Nanobody mutations against a DUF465 domain-containing protein

The starting design is a 121-residue nanobody (VHH) that lies along a helical surface of a DUF465 domain-containing protein from Nitrososphaerota. Every structure and every reported effect on binding here comes from computation rather than experiment.

Target sequence: MSEMIIEKLLEKRDLYLNTLKHIEFQLVTEPTDEEIIEIKKTQALTIEELKKIEQEISFLTSKKSS

Starting nanobody: QVQLQESGGGLEQPGGSLRLSCATSGVIFSKYFIGWYRQAPGKQRELVATFIADRILYYADFVEGRFTISRDNAKNTVYLQMNGLRPEDTAVYYCHAFPRFMRAPRLPGYWGQGTQVTVSS

In silico complex, binder last:
Amino acid sequence: MSEMIIEKLLEKRDLYLNTLKHIEFQLVTEPTDEEIIEIKKTQALTIEELKKIEQEISFLTSKKSS
Amino acid sequence: QVQLQESGGGLEQPGGSLRLSCATSGVIFSKYFIGWYRQAPGKQRELVATFIADRILYYADFVEGRFTISRDNAKNTVYLQMNGLRPEDTAVYYCHAFPRFMRAPRLPGYWGQGTQVTVSS
Repeated sequence: MSEMIIEKLLEKRDLYLNTLKHIEFQLVTEPTDEEIIEIKKTQALTIEELKKIEQEISFLTSKKSS
Repeated sequence: QVQLQESGGGLEQPGGSLRLSCATSGVIFSKYFIGWYRQAPGKQRELVATFIADRILYYADFVEGRFTISRDNAKNTVYLQMNGLRPEDTAVYYCHAFPRFMRAPRLPGYWGQGTQVTVSS
């Protein structure tokens, strides 16, 4: 049960890490000042979601330790 | 609506070649990062190569000059030419498109269904 939940969280984490990877590509392809504002906003939201996922994984794995 | 469909996978011997194709619809090549990922059984999906418009941005270190990403605008098709194939290249290869411009958090881009590449002696 909790292994399936952790697996789903890891999949979601991988999706957000891929988003961060593409943000790096956006930043190196000469964005305008207006585009940089939107890219940074998306980056901050993605990092916030990753922190929530990491916290949930950490909580679930600490509960399973014996 | 963006759609991607891979083809061209198969069984090859070490040192052999394959050309993967990704048929695209709803993609304007100057507006999307387009690339190839691969995933071996039990492993994480990993980026192989990516470009936007006519600009190649990335090849993974494991490519070692053996693979070439390219496109044919008239056919709306992206290619991965794979030469010098090795058993460790065995994986499902996915085409991926990610919009260059995002106005709000957009979830993970667009994926094809994958094409299997198997390299065995």

Residues are numbered sequentially along each chain, not by an antibody scheme. The nanobody's Phe33 in CDR1, Leu47 in the framework, and Thr50, Leu57 and Tyr58 in CDR2 gather around target Phe25, while framework Tyr37 hydrogen-bonds to target Asn18. CDR3 spans two helical stretches of the target, touching Leu15 to Gln26 on one and Glu35 to Leu45 on the other. Each round mutates the template, meaning the best design so far, and is compared with it.

1. Phe101Ile and Pro108Leu, both in CDR3, together outperform the starting design in silico. Phe101 rests only on target Glu35, whereas Ile101 also reaches Glu38 and Ile39. Leu108 keeps the proline's contact with target Leu15 and adds Tyr16. Both aliphatic side chains plausibly cover more nonpolar surface, although their contributions cannot be separated. Elsewhere, binder Tyr37 and His96 engage target His22, and binder Pro105 leaves target Leu45. The double mutant becomes the template.

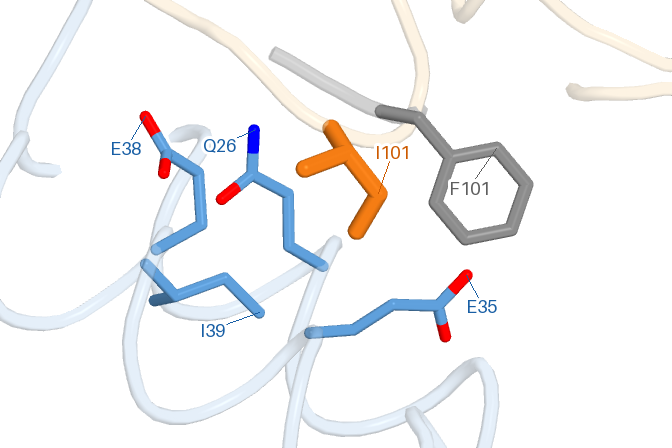
Phe101Ile, with the old side chain in gray, the new one in orange, and target Gln26, Glu35, Glu38 and Ile39 in blue. Each close-up shows one of several predicted models, with close polar atoms joined by dashes; a bond that most other predictions lack is treated as absent in the text.

2. With Phe33Gln in CDR1 and Pro99Arg in CDR3, the design ranks higher. Phe33 lies against target Phe25, Gln26 and Thr29; Gln33 instead packs against His22 and hydrogen-bonds to it. Pro99 only grazes target Gln26, whereas Arg99 bonds to it through the backbone. Binder Ile52 also settles on target Phe25 as Leu57 leaves it. Polar pairing may suit this part of the helix, but neither mutation can be credited alone. Both are carried forward.

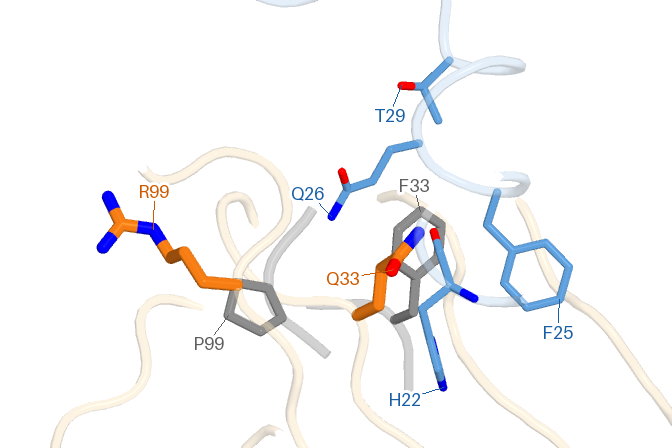
Phe33Gln and Pro99Arg, shown with target His22, Phe25, Gln26 and Thr29.

3. Pro105Glu in CDR3 underperforms the template in silico. The proline sits against target Thr42 and Leu45, while the glutamate finds no lasting partner. Binder Met102 gains contacts with target Thr19, His22 and Ile23, but binder His96 loses His22. A flexible, charged residue probably replaces neither the ring's nonpolar surface nor its restraint on the loop. Pro105 stays.

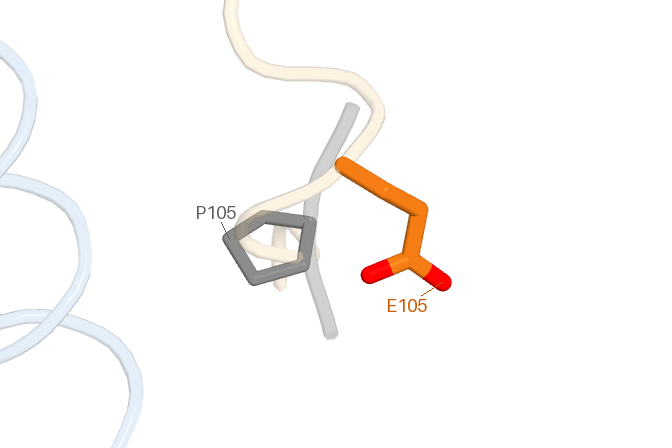
Pro105Glu, with the earlier binder laid onto the new pose and no target residue near enough to draw.

4. Combining Arg99Gly with Ile101Tyr in CDR3 gives a design that ranks far lower. Gly99 loses the backbone hydrogen bond to target Gln26, and Tyr101 touches Glu35 and Glu38 but not Ile39. A new salt bridge from binder Arg103 to target Glu38 does not make up the difference. Glycine may loosen the loop, and an aromatic ring may fit poorly against Ile39. The template is retained.

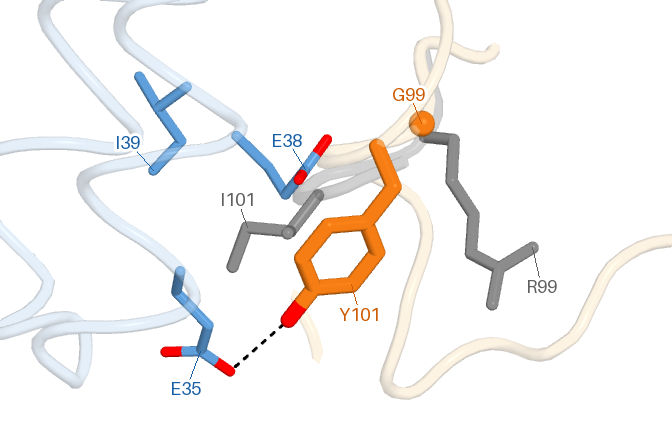
Ile101Tyr and Arg99Gly, shown with target Glu35, Glu38 and Ile39.

5. The CDR2 mutation Leu57Glu underperforms by a wide margin in silico, and the variant cannot be placed on the target with confidence. Leu57 has no consistent target contact in the template, so lost contacts do not explain the result. One possibility is that a negative charge is unwelcome beside the binder residues that surround target Phe25. Leucine is kept.

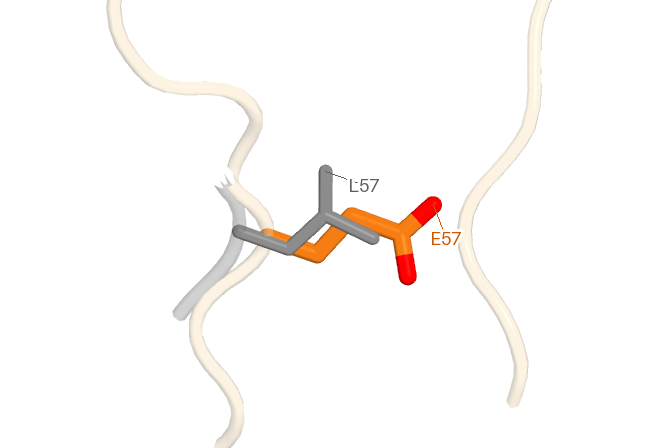
Leu57Glu, with the variant laid onto the earlier design's pose and no target residue within drawing range.

6. Tyr58Gly in CDR2, paired with Arg100Thr in CDR3, ranks far below the template. Removing the tyrosine ring ends its contact with target Phe25, which binder Leu47 also leaves. Thr100 gives up the arginine's hydrogen bonds to target Gln26 and Thr29, instead lying against Gln26, Ile39 and Thr42 and bonding to Thr42 through its backbone. Either the exposure of Phe25 or the changed loop contacts could be responsible. Neither mutation is adopted.

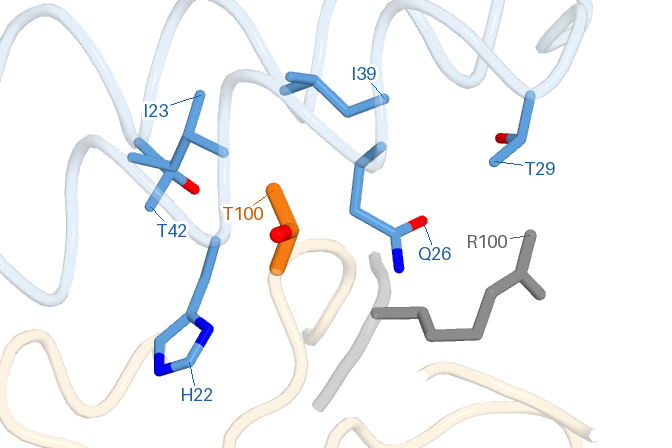
Arg100Thr, shown with target His22, Ile23, Gln26, Thr29, Ile39 and Thr42.

7. The adjacent CDR3 mutations Phe98Ser and Arg99Thr strongly underperform in silico. Phe98 covers target Thr19, His22 and Ile23, whereas the small, polar serine merely brushes His22. Thr99 lacks the backbone bond to target Gln26. Binder Met102 picks up target Thr19 and Thr42, apparently too little to compensate. Loss of the buried ring is a likely cause, though it is not isolated here, and the template stands.

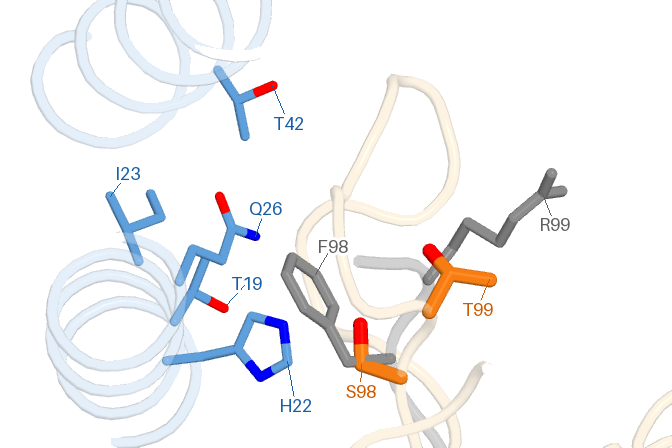
Phe98Ser and Arg99Thr, shown with target Thr19, His22, Ile23, Gln26 and Thr42.

8. Leu107Glu, further along CDR3, ranks far lower and leaves the predicted pose uncertain. In the template, Leu107 packs against target Tyr16 and Leu45 while its backbone hydrogen-bonds to Thr19, tying together both helical stretches. A carboxylate would be costly to bury on this hydrophobic patch, which probably accounts for the drop. The mutation is discarded.

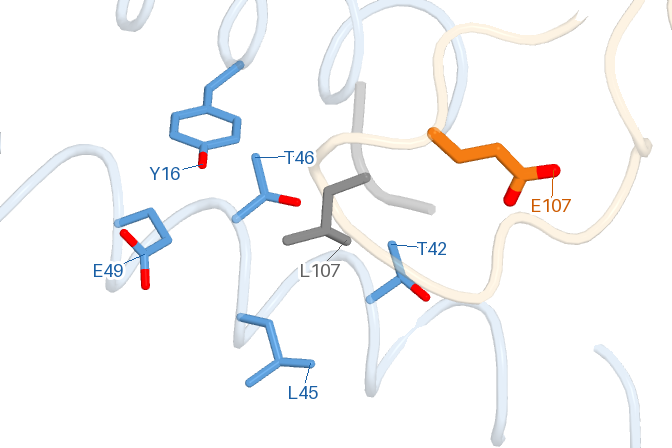
Leu107Glu, shown with target Tyr16, Thr42, Leu45, Thr46 and Glu49.

9. Pro105Thr with Leu107Asp falls far down the ranking, again without a reliable pose. The pair replaces the CDR3 side chains that cover target Tyr16, Thr42 and Leu45 with polar ones. The result agrees with round 8 in suggesting that position 107 rejects acidic residues, but it says little about threonine at 105 on its own. The template is unchanged.

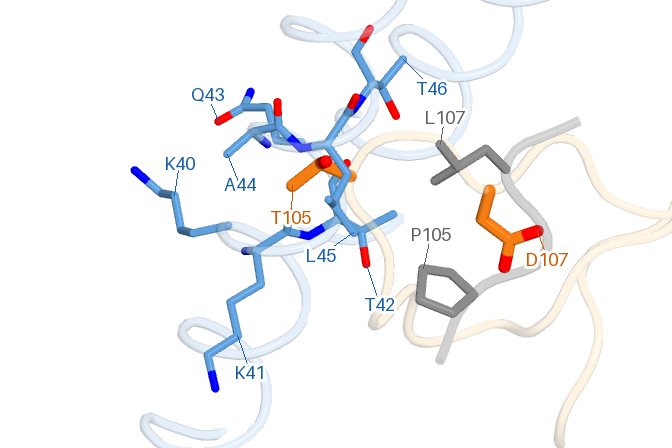
Leu107Asp and Pro105Thr laid onto the earlier design's pose, with target Lys40 through Thr46.

10. Met102Lys in CDR3 outperforms the template in silico. Methionine and lysine both only skim target Glu38 and Thr42, so direct contacts do not explain the gain. Lysine may be better suited to a largely exposed position near a glutamate-rich helix, although no salt bridge is seen. This variant becomes the template.

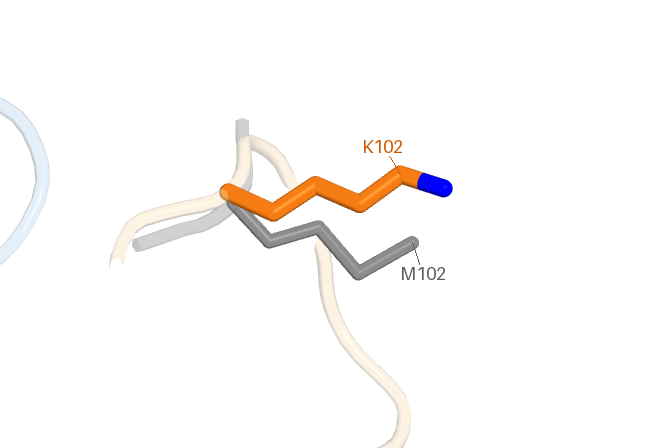
Met102Lys, with no target residue close enough to appear.

11. Ile28Thr in CDR1 and Ile56Val in CDR2 leave the ranking about level. Position 28 has no stable target contact with either side chain, and shortening residue 56 removes only a glancing touch on target Thr29. Binder Tyr37 also stops packing against target His22. Both mutated positions appear peripheral, and the template is kept.

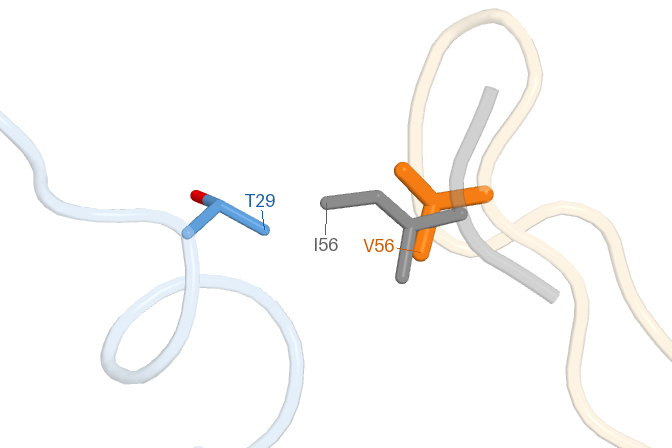
Ile56Val, shown with target Thr29.

12. On its own, Leu107Met ranks lower. Methionine preserves the leucine's contacts with target Tyr16 and Leu45 and the backbone bond to Thr19, and it even reaches Thr46. The contacts therefore do not account for the loss, though the branched, less flexible leucine may fit more snugly. The penalty is milder than with glutamate, consistent with a preference for nonpolar side chains. Leu107 remains.

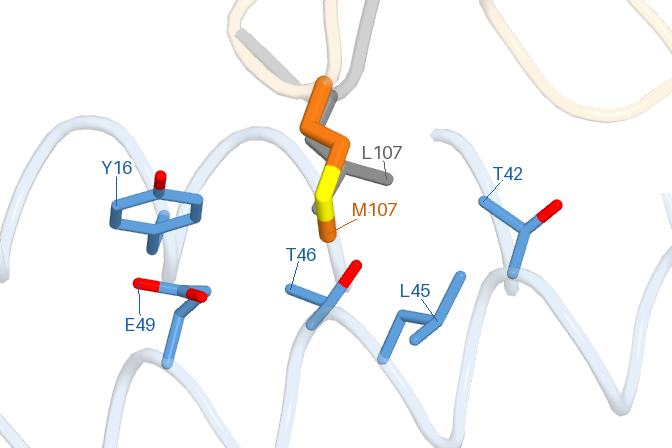
Leu107Met, shown with target Tyr16, Thr42, Leu45, Thr46 and Glu49.

13. When Arg99Pro accompanies Leu107Met, the design underperforms heavily in silico. Pro99 makes a backbone hydrogen bond to target Gln26, which Arg99 only grazes in the current template, so that bond is a poor guide to rank. Met107 loses target Tyr16 and Leu45 and scarcely reaches Thr19. Since the drop exceeds that of Leu107Met alone, proline may reshape CDR3 in a way that unseats residue 107. Both mutations are dropped.

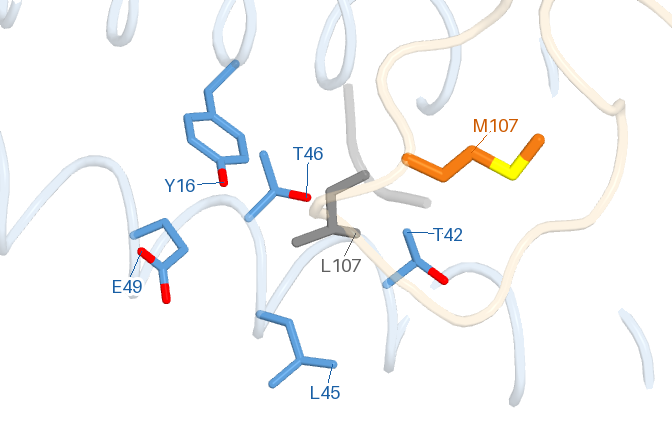
Leu107Met in the double mutant with Arg99Pro, shown with target Tyr16, Thr42, Leu45, Thr46 and Glu49.

14. The CDR1 pair Ile28Thr and Ile34Leu performs on a par with the template in silico. Neither position holds a contact with the target before or after mutation, which fits the neutral result. Binder Thr50 gains a contact with target His22 without evident benefit. The pair is not carried forward.

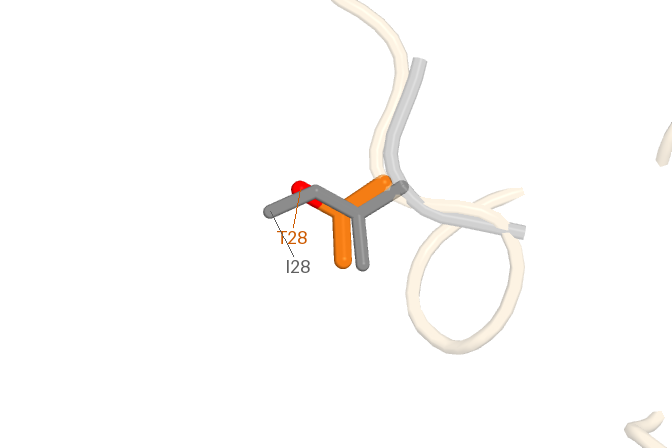
Ile28Thr, with no target residue near enough to be shown.

15. Ala53Val in CDR2 together with Phe98Met in CDR3 ranks below the template. Val53 turns a faint contact with target Thr29 into firmer packing, while Met98 keeps Thr19 and His22 but loses Ile23. Target His22 also loses its backbone hydrogen bond with binder Gln33 and its packing with Tyr37. A flat ring at 98 may organize this area better than a flexible chain, although the valine's effect is not separated. The template holds.

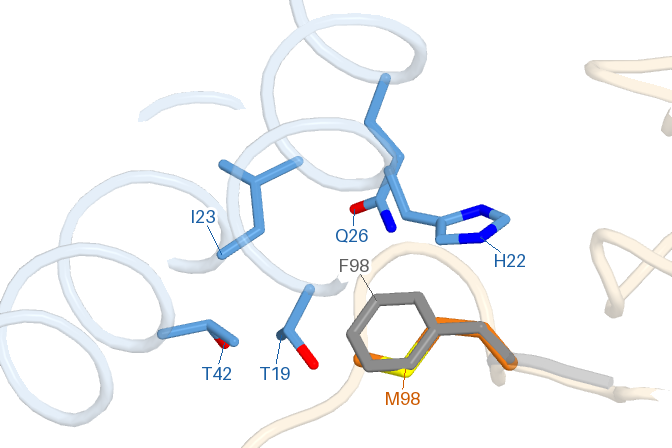
Phe98Met, shown with target Thr19, His22, Ile23, Gln26 and Thr42.

16. Ile52Val in CDR2, combined with Leu107Met, ranks much lower. The nanobody shifts on the target: Val52 leaves the isoleucine's partner, Phe25, and only brushes Thr19, while Met107 has no persistent contact. Comparison with round 12 suggests that shortening residue 52 adds to the loss, perhaps because contacts at both ends of the interface are disturbed at once. The variant is set aside.

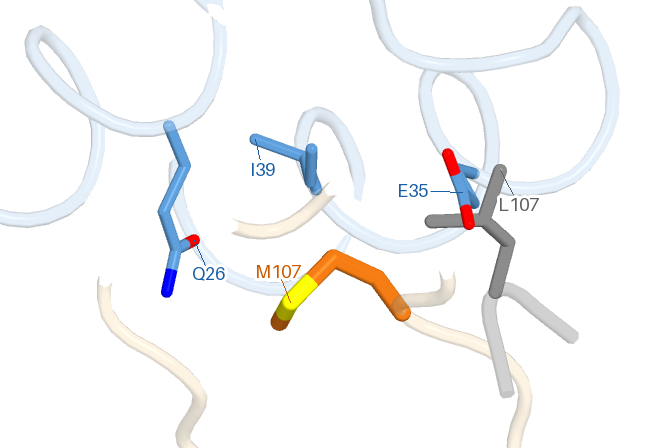
Leu107Met, with the earlier binder laid onto the new pose and target Gln26, Glu35 and Ile39 drawn.

The best design overall is the template from round 10, carrying Phe33Gln, Pro99Arg, Phe101Ile, Met102Lys and Pro108Leu. It ranks far higher than the starting design, and its interface is predicted with moderate confidence.

Final nanobody: QVQLQESGGGLEQPGGSLRLSCATSGVIFSKYQIGWYRQAPGKQRELVATFIADRILYYADFVEGRFTISRDNAKNTVYLQMNGLRPEDTAVYYCHAFRRIKRAPRLLGYWGQGTQVTVSS

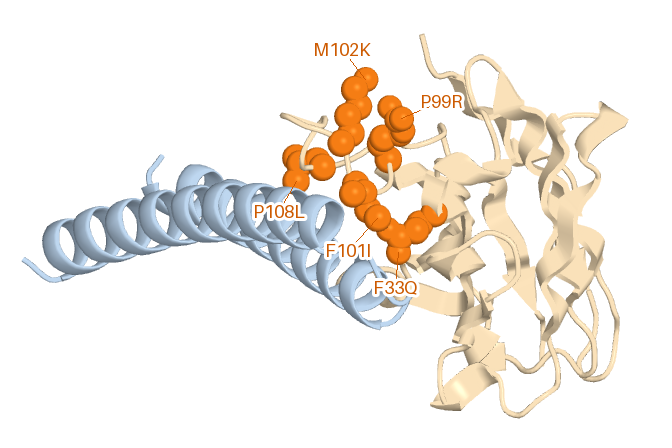
The whole final complex, with the target in pale blue, the nanobody in pale orange, and side chains that differ from the start as orange spheres.

The predictions favor a binder that covers this target's nonpolar patches with closely fitting side chains. Leucine at binder position 107 has the clearest support, bridging target Tyr16 and Leu45. Beside it, Leu108 covers target Leu15 and Tyr16, and Pro105 rests on target Thr42. Mutations made in pairs point, less firmly, to an aromatic ring at 98 over target Thr19, His22 and Ile23, a branched aliphatic residue at 101 against target Ile39, and full-sized Ile52 and Tyr58 around target Phe25.

Between these patches, the favored design uses polar groups: Gln33 and Tyr37 hydrogen-bond to target His22, and Arg100 to target Thr29. Arg99 and Lys102 accompany higher ranks despite little direct contact, while the changes tried at 28, 34 and 56 appear neutral. The predictions argue against acidic residues at 57, 105 and 107, methionine at 107, and smaller side chains where the binder covers target His22 and Phe25.